Side-chain swaps in a nanobody designed against CbpM

Target, chaperone modulatory protein CbpM from Alphaproteobacteria: MAAITHVFTIARVAELLGEDEDWLREISVEMEPEDGIISVYSIGDDYTPAFTDFGIDNLRQLVDIYKEDAKQLAAAPDKTKQRP

Starting nanobody: QVQLVESGGGLVQPGGSLRLSCAASGFDSDTFIRTAMGWFRQAPGQGLEAVAAIGPIDNNTYYADSVKGRFTISRDNSKNTLYLQMNSLRAEDTAVYYCAARVRDRRRPGEYTEYWGQGTLVTVSS

Predicted starting complex, target first:
């Protein structure tokens, strides 16, 4: 079990991934601490999401999933997935 | 409960224009902005055809070759509404048009559900 030696704030991750920070914040709500997301508290009880290397990998996978959805929807529509 | 309701269909002459709307409801506050959406159509006796789709992140758009340059997909995230502007309409555009959304599970983002509207009829006829 490897120790955590560093984390990246969501602002830095947005820069690394080339993605909009607010959008990353919205999709990262789905992540749990076991997925590599943690909160970093600052002066005045401010906090920001931060990510381990594992967290960045998981967030990147989420980004890829969302980016592919429009392409896949257009390529292979499946009305059988409609909920009643 | 997610619901999609199309409107704006009707009878129009060849060369005319229509604008379809798809009002989405039942999304929690951040779901629409994460949701890919599209317009599909089905003419009598034909299979379902993708007309256009729009992505959530970069608003990338996709169009069937048969509609490129004539149709424009757009969305208004503040109103949870998807649009299709249809110009230079032709008889072969006659179909029932459906709005669809691919909604990811918040807790299992590998899982998704596709929701569909009931459709709106577009008839292009002299």
């Amino acid at each position: 079990m490897a120790a955590i030696t560093h984390v990246f704030t969501i602002a830095r991750v947005a820069e690394l991934l080339g993605e909009d920070e607010d959008w990353l914040r919205e999709i990262s709500v789905e992540m749990e601490p076991e997925d590599g997301i943690i909160s970093v508290y600052s002066i005045g009880d401010d906090y920001t999401p931060a990510f381990t290397d594992f967290g960045i990998d998981n967030l990147r996978q989420l980004v890829d999933i969302y980016k592919e959805d429009a392409k896949q929807l257009a390529a292979a529509p499946d009305k059988t997935k409609q909920r009643p | 409960q997610v619901q999609l309701v199309e409107s704006g269909g009707g009878l129009v002459q060849p060369g005319g224009s229509l604008r379809l709307s798809c009002a989405a409801s039942g999304f929690d506050s951040d779901t629409f902005i994460r949701t890919a959406m599209g317009w599909f159509r089905q003419a009598p006796g034909q299979g379902l055809e993708a007309v256009a789709a729009i992505g959530p992140i970069d608003n990338n758009t996709y169009y069937a070759d048969s509609v490129k340059g004539r149709f424009t997909i757009s969305r208004d995230n503040s109103k949870n509404t998807l649009y299709l502007q249809m110009n230079s309409l032709r008889a072969e555009d006659t179909a029932v048009y459906y709005c669809a959304a691919r909604v990811r599970d918040r807790r299992r983002p590998g899982e998704y559900t596709e929701y569909w509207g009931q459709g709106t009829l577009v008839t292009v006829s002299s």

All structures and binding outcomes described here come from computation, and none from experiment.

1. For the p.Gly55Arg candidate, binding to the target probably deteriorates. Gly55, in the binder's CDR2 loop, only grazes target Ala70, and with arginine there the complex cannot be modelled reliably. A long, charged side chain may not fit where there was none.

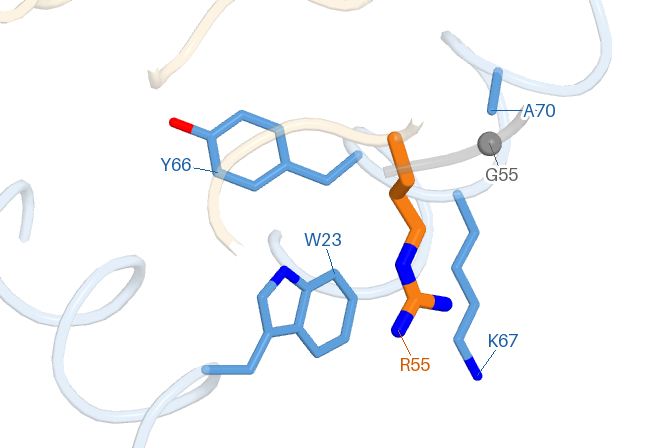
Close-up of p.Gly55Arg, with the old residue gray, the new side chain orange and target Trp23, Tyr66, Lys67 and Ala70 blue. The close-ups each come from a single predicted structure, whose polar contacts are dashed; the discussion ignores those that don't recur across predictions.

2. Against the target, p.Met37Leu is predicted to make for an essentially unchanged binder. Either hydrophobic residue at this CDR1 position makes only marginal contact with target Leu73. The starting design remains the parent sequence.

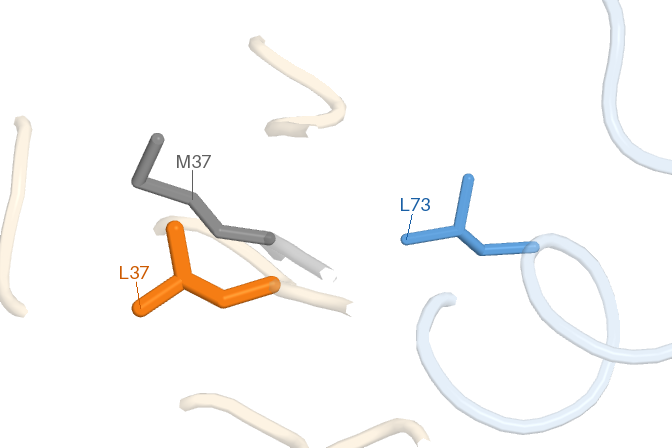
The p.Met37Leu swap beside target Leu73.

3. The p.Ile54Val/p.Gly55Leu/p.Asp105Thr candidate is expected to bind the target worse. In the parent sequence, Ile54 and Gly55 lightly touch target Ala70, while Asp105 in CDR3 has no consistent partner. The candidate has no dependable placement. A second setback on replacing Gly55 suggests limited room there, although the other swaps may contribute.

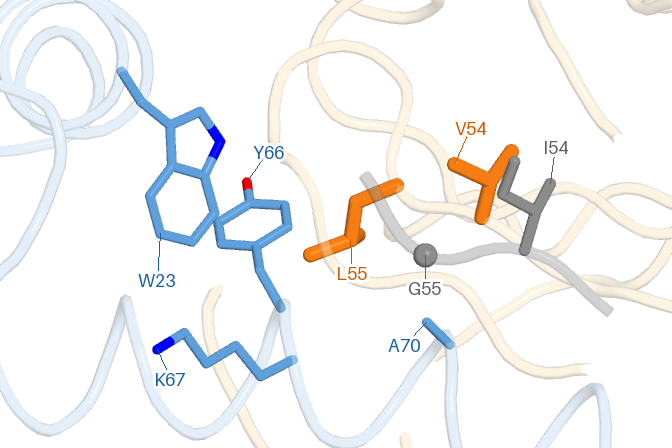
The p.Ile54Val/p.Gly55Leu swaps with target Trp23, Tyr66, Lys67 and Ala70.

4. Under p.Pro109Leu, predicted binding is about the same. Leucine keeps this CDR3 position against target Leu62 and also reaches target Ile65, while binder Leu48 loses contact with target Lys79. The added hydrophobic contact brings no evident net gain, and the swap is not retained.

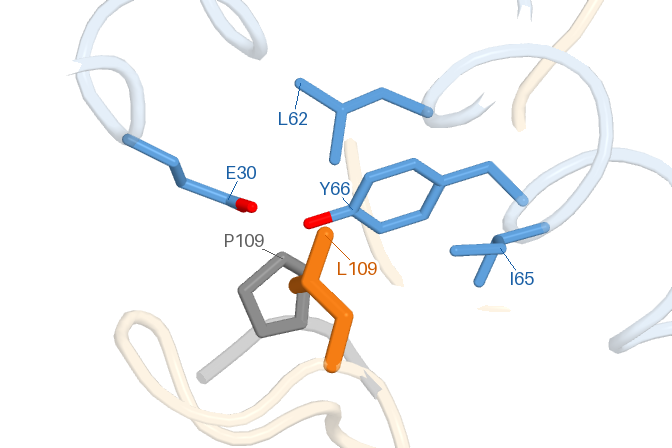
The p.Pro109Leu swap with target Glu30, Leu62, Ile65 and Tyr66.

5. The p.Ile57Ala/p.Asp58Pro/p.Glu114Tyr candidate, set against the parent sequence, is a stronger predicted binder. In CDR2, Ala57 stays on target Trp23 and exchanges target Tyr66 for Lys67, while Pro58 adds packing against Trp23 where aspartate had no stable contact. In CDR3, Tyr114 trades glutamate's hydrogen bonds to the backbone of target Asp78 and Gln82 for packing against target Leu73 and Ala76.

Elsewhere, binder Pro56 gains target Asp69 and binder Asn60 gains target Lys67, while binder Ala36, Tyr62 and Arg102 each lose some packing. Covering nonpolar surface with proline and tyrosine rings plausibly helps, but this comparison credits no single swap. All three enter the parent sequence.

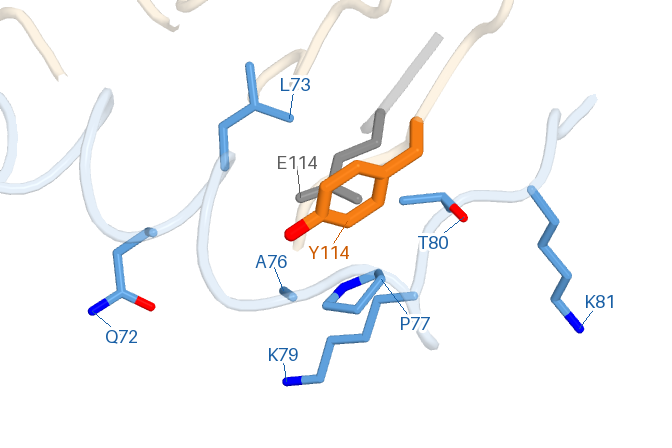
The p.Glu114Tyr swap with target residues including Gln72, Leu73, Ala76 and Pro77.

6. For the p.Ala53Gly candidate, modelled binding deteriorates. Ala53 in CDR2 rests against target Ala70, which glycine hardly reaches. Removing the methyl group probably leaves a gap and may loosen the backbone.

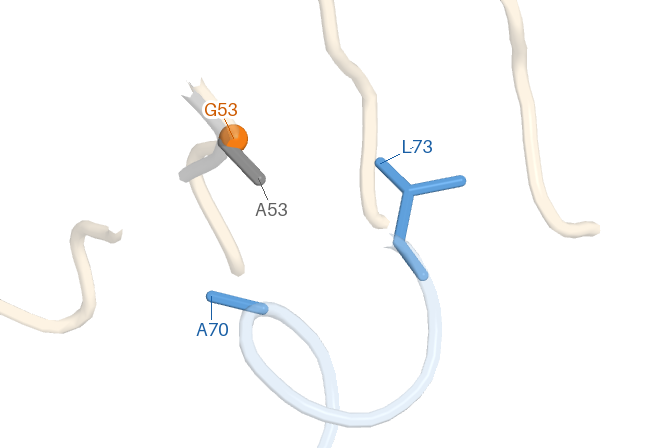
The p.Ala53Gly swap with target Ala70 and Leu73.

7. Against the target, p.Arg34Val/p.Ala57Thr/p.Tyr115Ser is predicted to make for a far worse binder. In the parent sequence, Arg34 in CDR1 lies against target Tyr66, Ala57 meets target Trp23 and Lys67, and Tyr115 brushes target Gln82 and Arg83. No reliable complex emerges for the candidate. Losing arginine's reach or adding a branched side chain at position 57 could be responsible, but the effects cannot be separated.

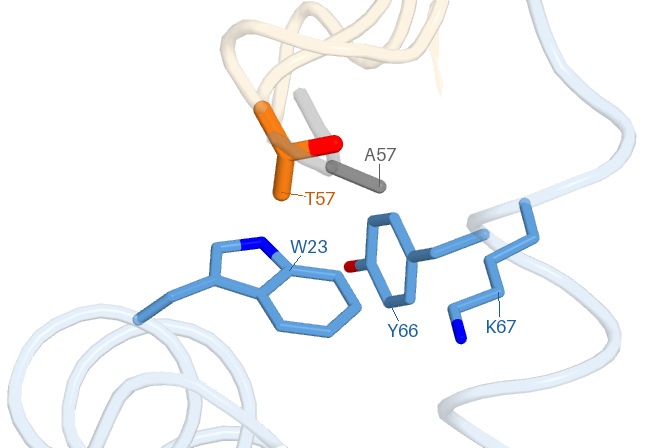
The p.Ala57Thr swap, superposed on the parent's pose, with target Trp23, Tyr66 and Lys67.

8. The p.Arg34Trp/p.Arg102His/p.Tyr114Trp candidate is expected to bind the target far worse. Beforehand, binder Arg34 contacts target Tyr66, binder Arg102 forms a salt bridge with target Asp69 and lies along Gln72 and Leu73, and binder Tyr114 covers target Leu73 and Ala76. The new placement is uncertain. Histidine, shorter and mostly neutral, is unlikely to preserve the salt bridge, and either tryptophan may add crowding.

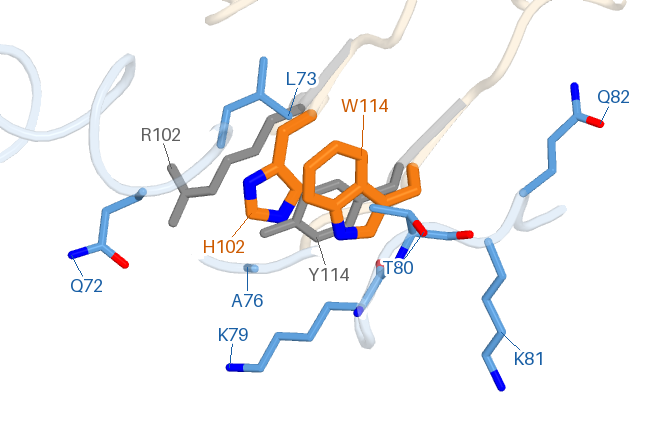
The p.Arg102His/p.Tyr114Trp swaps, superposed on the parent's pose, near target Gln72, Leu73 and Ala76.

9. Under p.Ala100Trp, predicted binding is worse. Ala100 in CDR3 just reaches target Leu73, whereas tryptophan grazes target Asp69 in a differently docked complex. The rearrangement suggests that the original interface cannot house the indole ring.

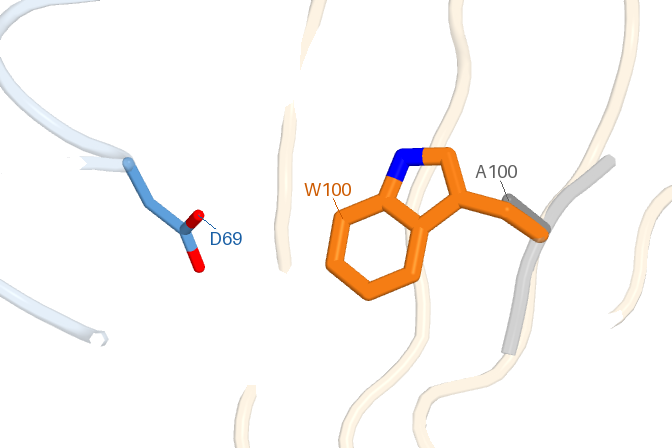
The p.Ala100Trp swap beside target Asp69, with the parent superposed on the new pose.

10. The p.Ala100Tyr candidate, set against the parent sequence, is a far weaker predicted binder. Tyrosine only skims target Leu73 and Pro77. Binder Phe40, Asn60 and Arg102 lose packing against target Leu73, Lys67 and Gln72, respectively, while binder Tyr98 and Arg106 gain target Pro84 and Glu30. Both aromatic swaps point to a shortage of space, although size alone does not explain why tyrosine fares worse.

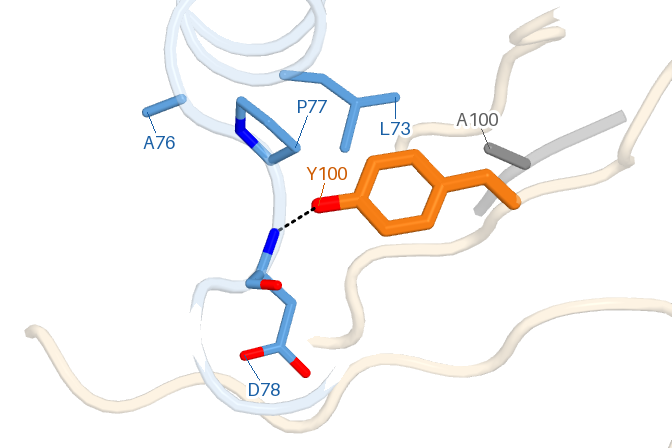
The p.Ala100Tyr swap with target Leu73, Ala76, Pro77 and Asp78.

11. For the p.Arg104His candidate, computed binding deteriorates sharply. Arg104 in CDR3 forms a salt bridge with target Glu30 and lies against target Tyr66, and with histidine the binder finds no convincing position. Because the swap stands alone, it suggests that arginine's length, positive charge or both are important here.

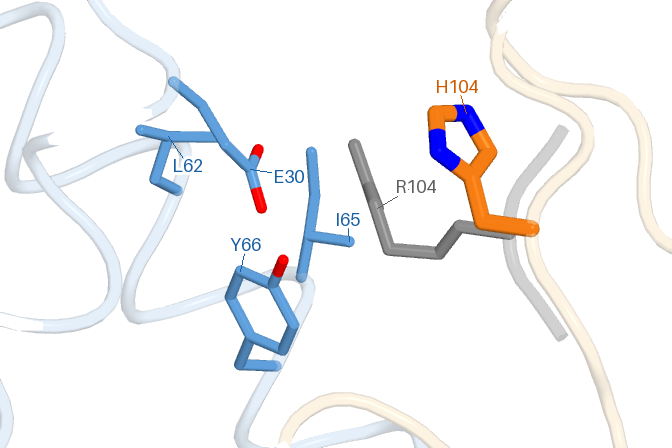
The p.Arg104His swap with target Glu30, Leu62, Ile65 and Tyr66.

12. Against the target, p.Ala53Tyr/p.Ile54Tyr/p.Asn60Trp is predicted to make for a much worse binder. The original CDR2 residues gather around target Ala70, with Asn60 hydrogen bonding to the backbone of target Lys67 and Ala70. The candidate docks differently: its Tyr53 meets target Tyr66, Asp69 and Leu73, its Tyr54 has no lasting contact, and its Trp60 lies on target Trp23, Ile27 and Tyr66. Three large rings seem incompatible with the loop's original close approach to the helix, despite the new contacts.

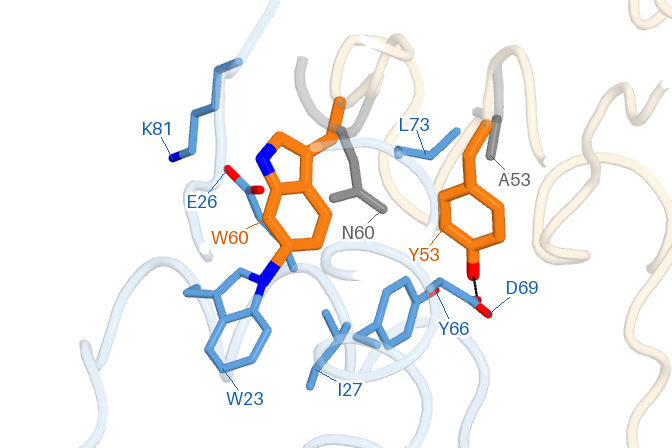
The p.Ala53Tyr/p.Asn60Trp swaps near target Trp23, Ile27, Tyr66, Asp69 and Leu73, with the parent superposed on the new pose.

13. The p.Pro58Leu candidate is expected to bind the target worse. Leucine loses proline's packing against target Trp23, and a new contact between binder Trp116 and target Arg83 does not compensate. Proline's compact ring or its restraint of the loop probably matters more than hydrophobicity alone.

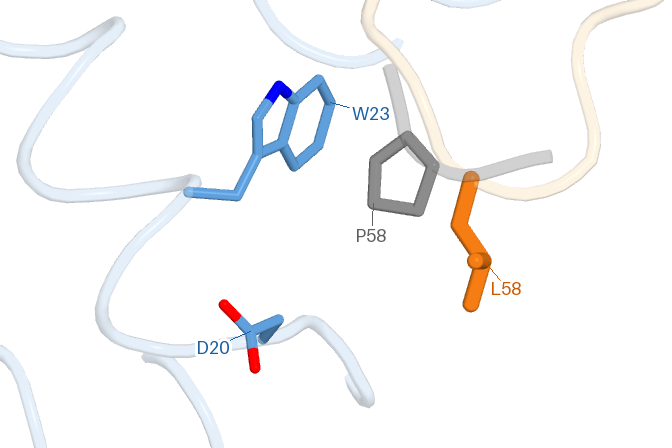
The p.Pro58Leu swap with target Asp20 and Trp23.

14. Under p.Asn60Asp, predicted binding is better. This CDR2 position keeps its hydrogen bond to the backbone of target Ala70 and now packs against that residue, giving up its contacts with target Lys67. The negative charge might suit the nearby lysine, but no salt bridge appears, and the contacts do not clearly explain the gain. Asp60 joins the parent sequence.

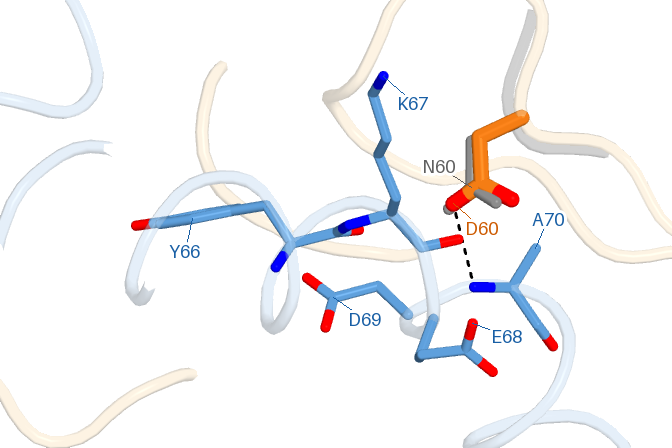
The p.Asn60Asp swap with target Tyr66 through Ala70.

15. The p.Arg34Gly/p.Met37Val/p.Tyr62Leu candidate, set against the parent sequence, is a far weaker predicted binder. Binder Arg34 spans target Glu26, Val29 and Tyr66, whereas glycine only brushes target Tyr66 and Asp69. Leu62 in CDR2 reduces tyrosine's packing against target Ala70 and Ala74 to glancing contact, and binder position 37 stays marginal to target Leu73. Lost packing at two sites is a likely cause, though no swap is isolated.

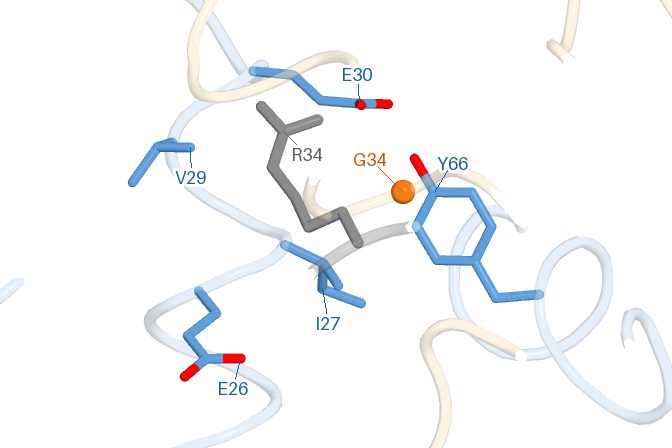
The p.Arg34Gly swap with target Glu26, Ile27, Val29, Glu30 and Tyr66.

16. For the p.Ala57Ile candidate, modelled binding deteriorates. Restoring the starting isoleucine adds target Tyr66 to the contacts with Trp23 and Lys67, but binder Asp60 loses packing against target Ala70 and binder Arg104 loses a hydrogen bond to target Tyr66. This reversal supports alanine in the present loop, perhaps because extra bulk displaces its neighbors.

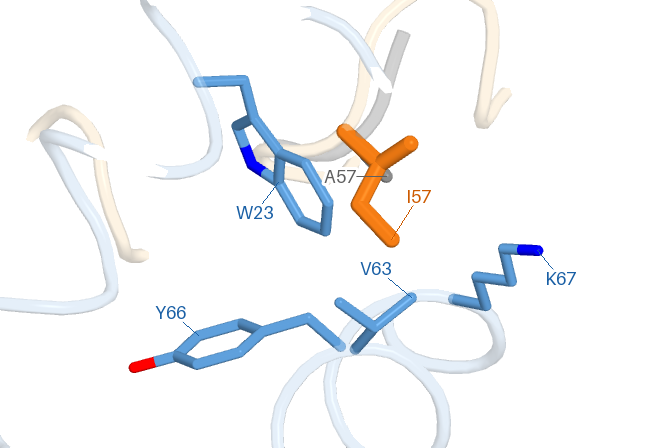
The p.Ala57Ile swap with target Trp23, Val63, Tyr66 and Lys67.

17. Against the target, p.Pro56Ser is predicted to make for a better binder. Pro56 in CDR2 hydrogen bonds through its backbone to target Trp23 and contacts target Tyr66 and Asp69, whereas serine makes only a hydrogen bond to Trp23. Binder Arg34 gains a hydrogen bond to target Tyr66 as binder Arg104 loses one. Binder Trp116 also gains target Pro84, and binder Ala57 leaves target Lys67. A small, flexible, polar residue may let the surrounding groups settle more favorably. Ser56 is carried forward.

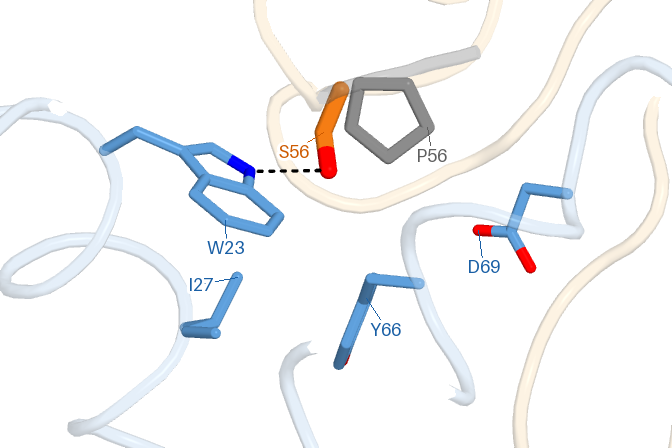
The p.Pro56Ser swap with target Trp23, Ile27, Tyr66 and Asp69.

18. The p.Arg106Pro candidate is expected to bind the target about as well as the parent sequence. Arg106 in CDR3 scarcely reaches target Val29, and proline sits against target Glu30. This arginine appears peripheral, and the swap is not retained.

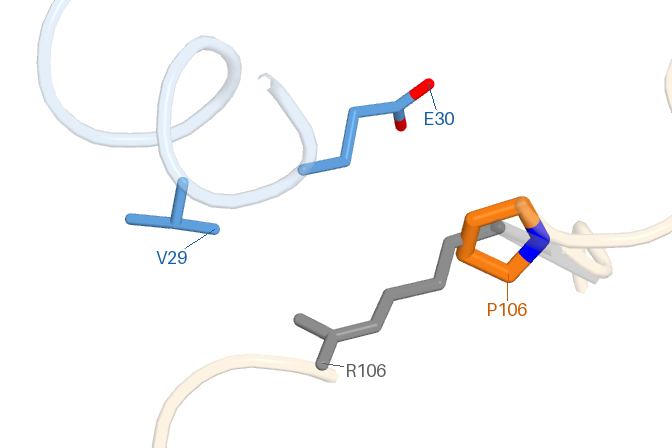
The p.Arg106Pro swap with target Val29 and Glu30.

19. Under p.Ser56Phe, predicted binding is worse. Phenylalanine replaces the hydrogen bond to target Trp23 with packing against target Trp23, Glu26 and Tyr66. Binder Ala57 regains target Lys67 and binder Arg104 regains its bond to target Tyr66. However, binder Ile33 loses target Glu26, and binder Arg34 loses both target Val29 and its bond to Tyr66. The ring probably competes with CDR1 for the same surface.

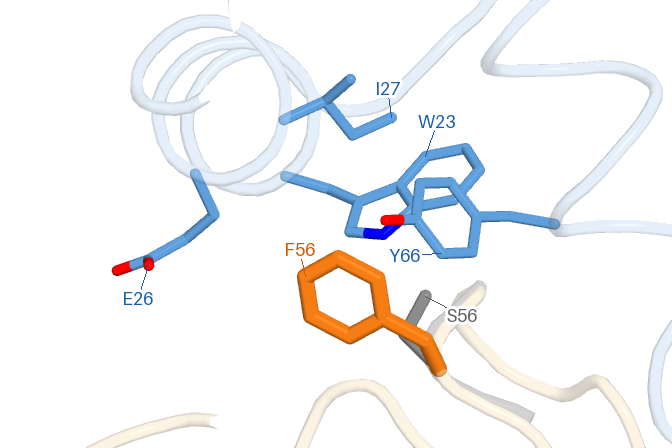
The p.Ser56Phe swap with target Trp23, Glu26, Ile27 and Tyr66.

The best design overall carries p.Pro56Ser/p.Ile57Ala/p.Asp58Pro/p.Asn60Asp/p.Glu114Tyr. Its interface is modelled with confidence, and it is predicted to bind far better than the starting nanobody.

Final sequence: QVQLVESGGGLVQPGGSLRLSCAASGFDSDTFIRTAMGWFRQAPGQGLEAVAAIGSAPNDTYYADSVKGRFTISRDNSKNTLYLQMNSLRAEDTAVYYCAARVRDRRRPGEYTYYWGQGTLVTVSS

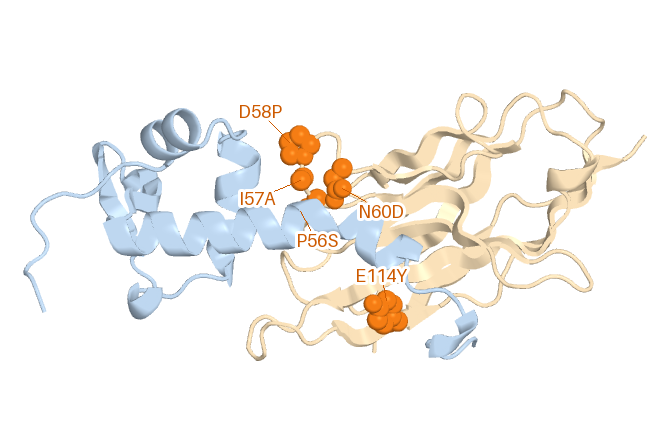
The whole final complex, with the target pale blue, the binder pale orange and side chains that differ from the start as orange spheres.

The predictions favor a binder that fits compact residues against the CbpM helices and reaches their acidic side chains with arginine. In CDR2, this means Ser56, Ala57 and Pro58 around target Trp23, with Ala53 and Asp60 against target Ala70. Binder Arg104, paired with target Glu30, is the arginine with the clearest individual support. Binder Arg34 on target Tyr66 and binder Arg102 on target Asp69 also appear valuable, as do the binder's Tyr62 and Tyr114 rings over the target's nonpolar Ala70, Leu73, Ala74 and Ala76, although the evidence for these four comes from combined swaps.

The predictions disfavor bulky side chains at binder positions 55, 56, 57 and 100, glycine at 53, leucine at 58 and histidine at 104. Extra packing at binder positions 106 and 109 brings no clear benefit. Against this target, the predictions favor keeping the close fit and the salt bridges over adding contacts with larger side chains.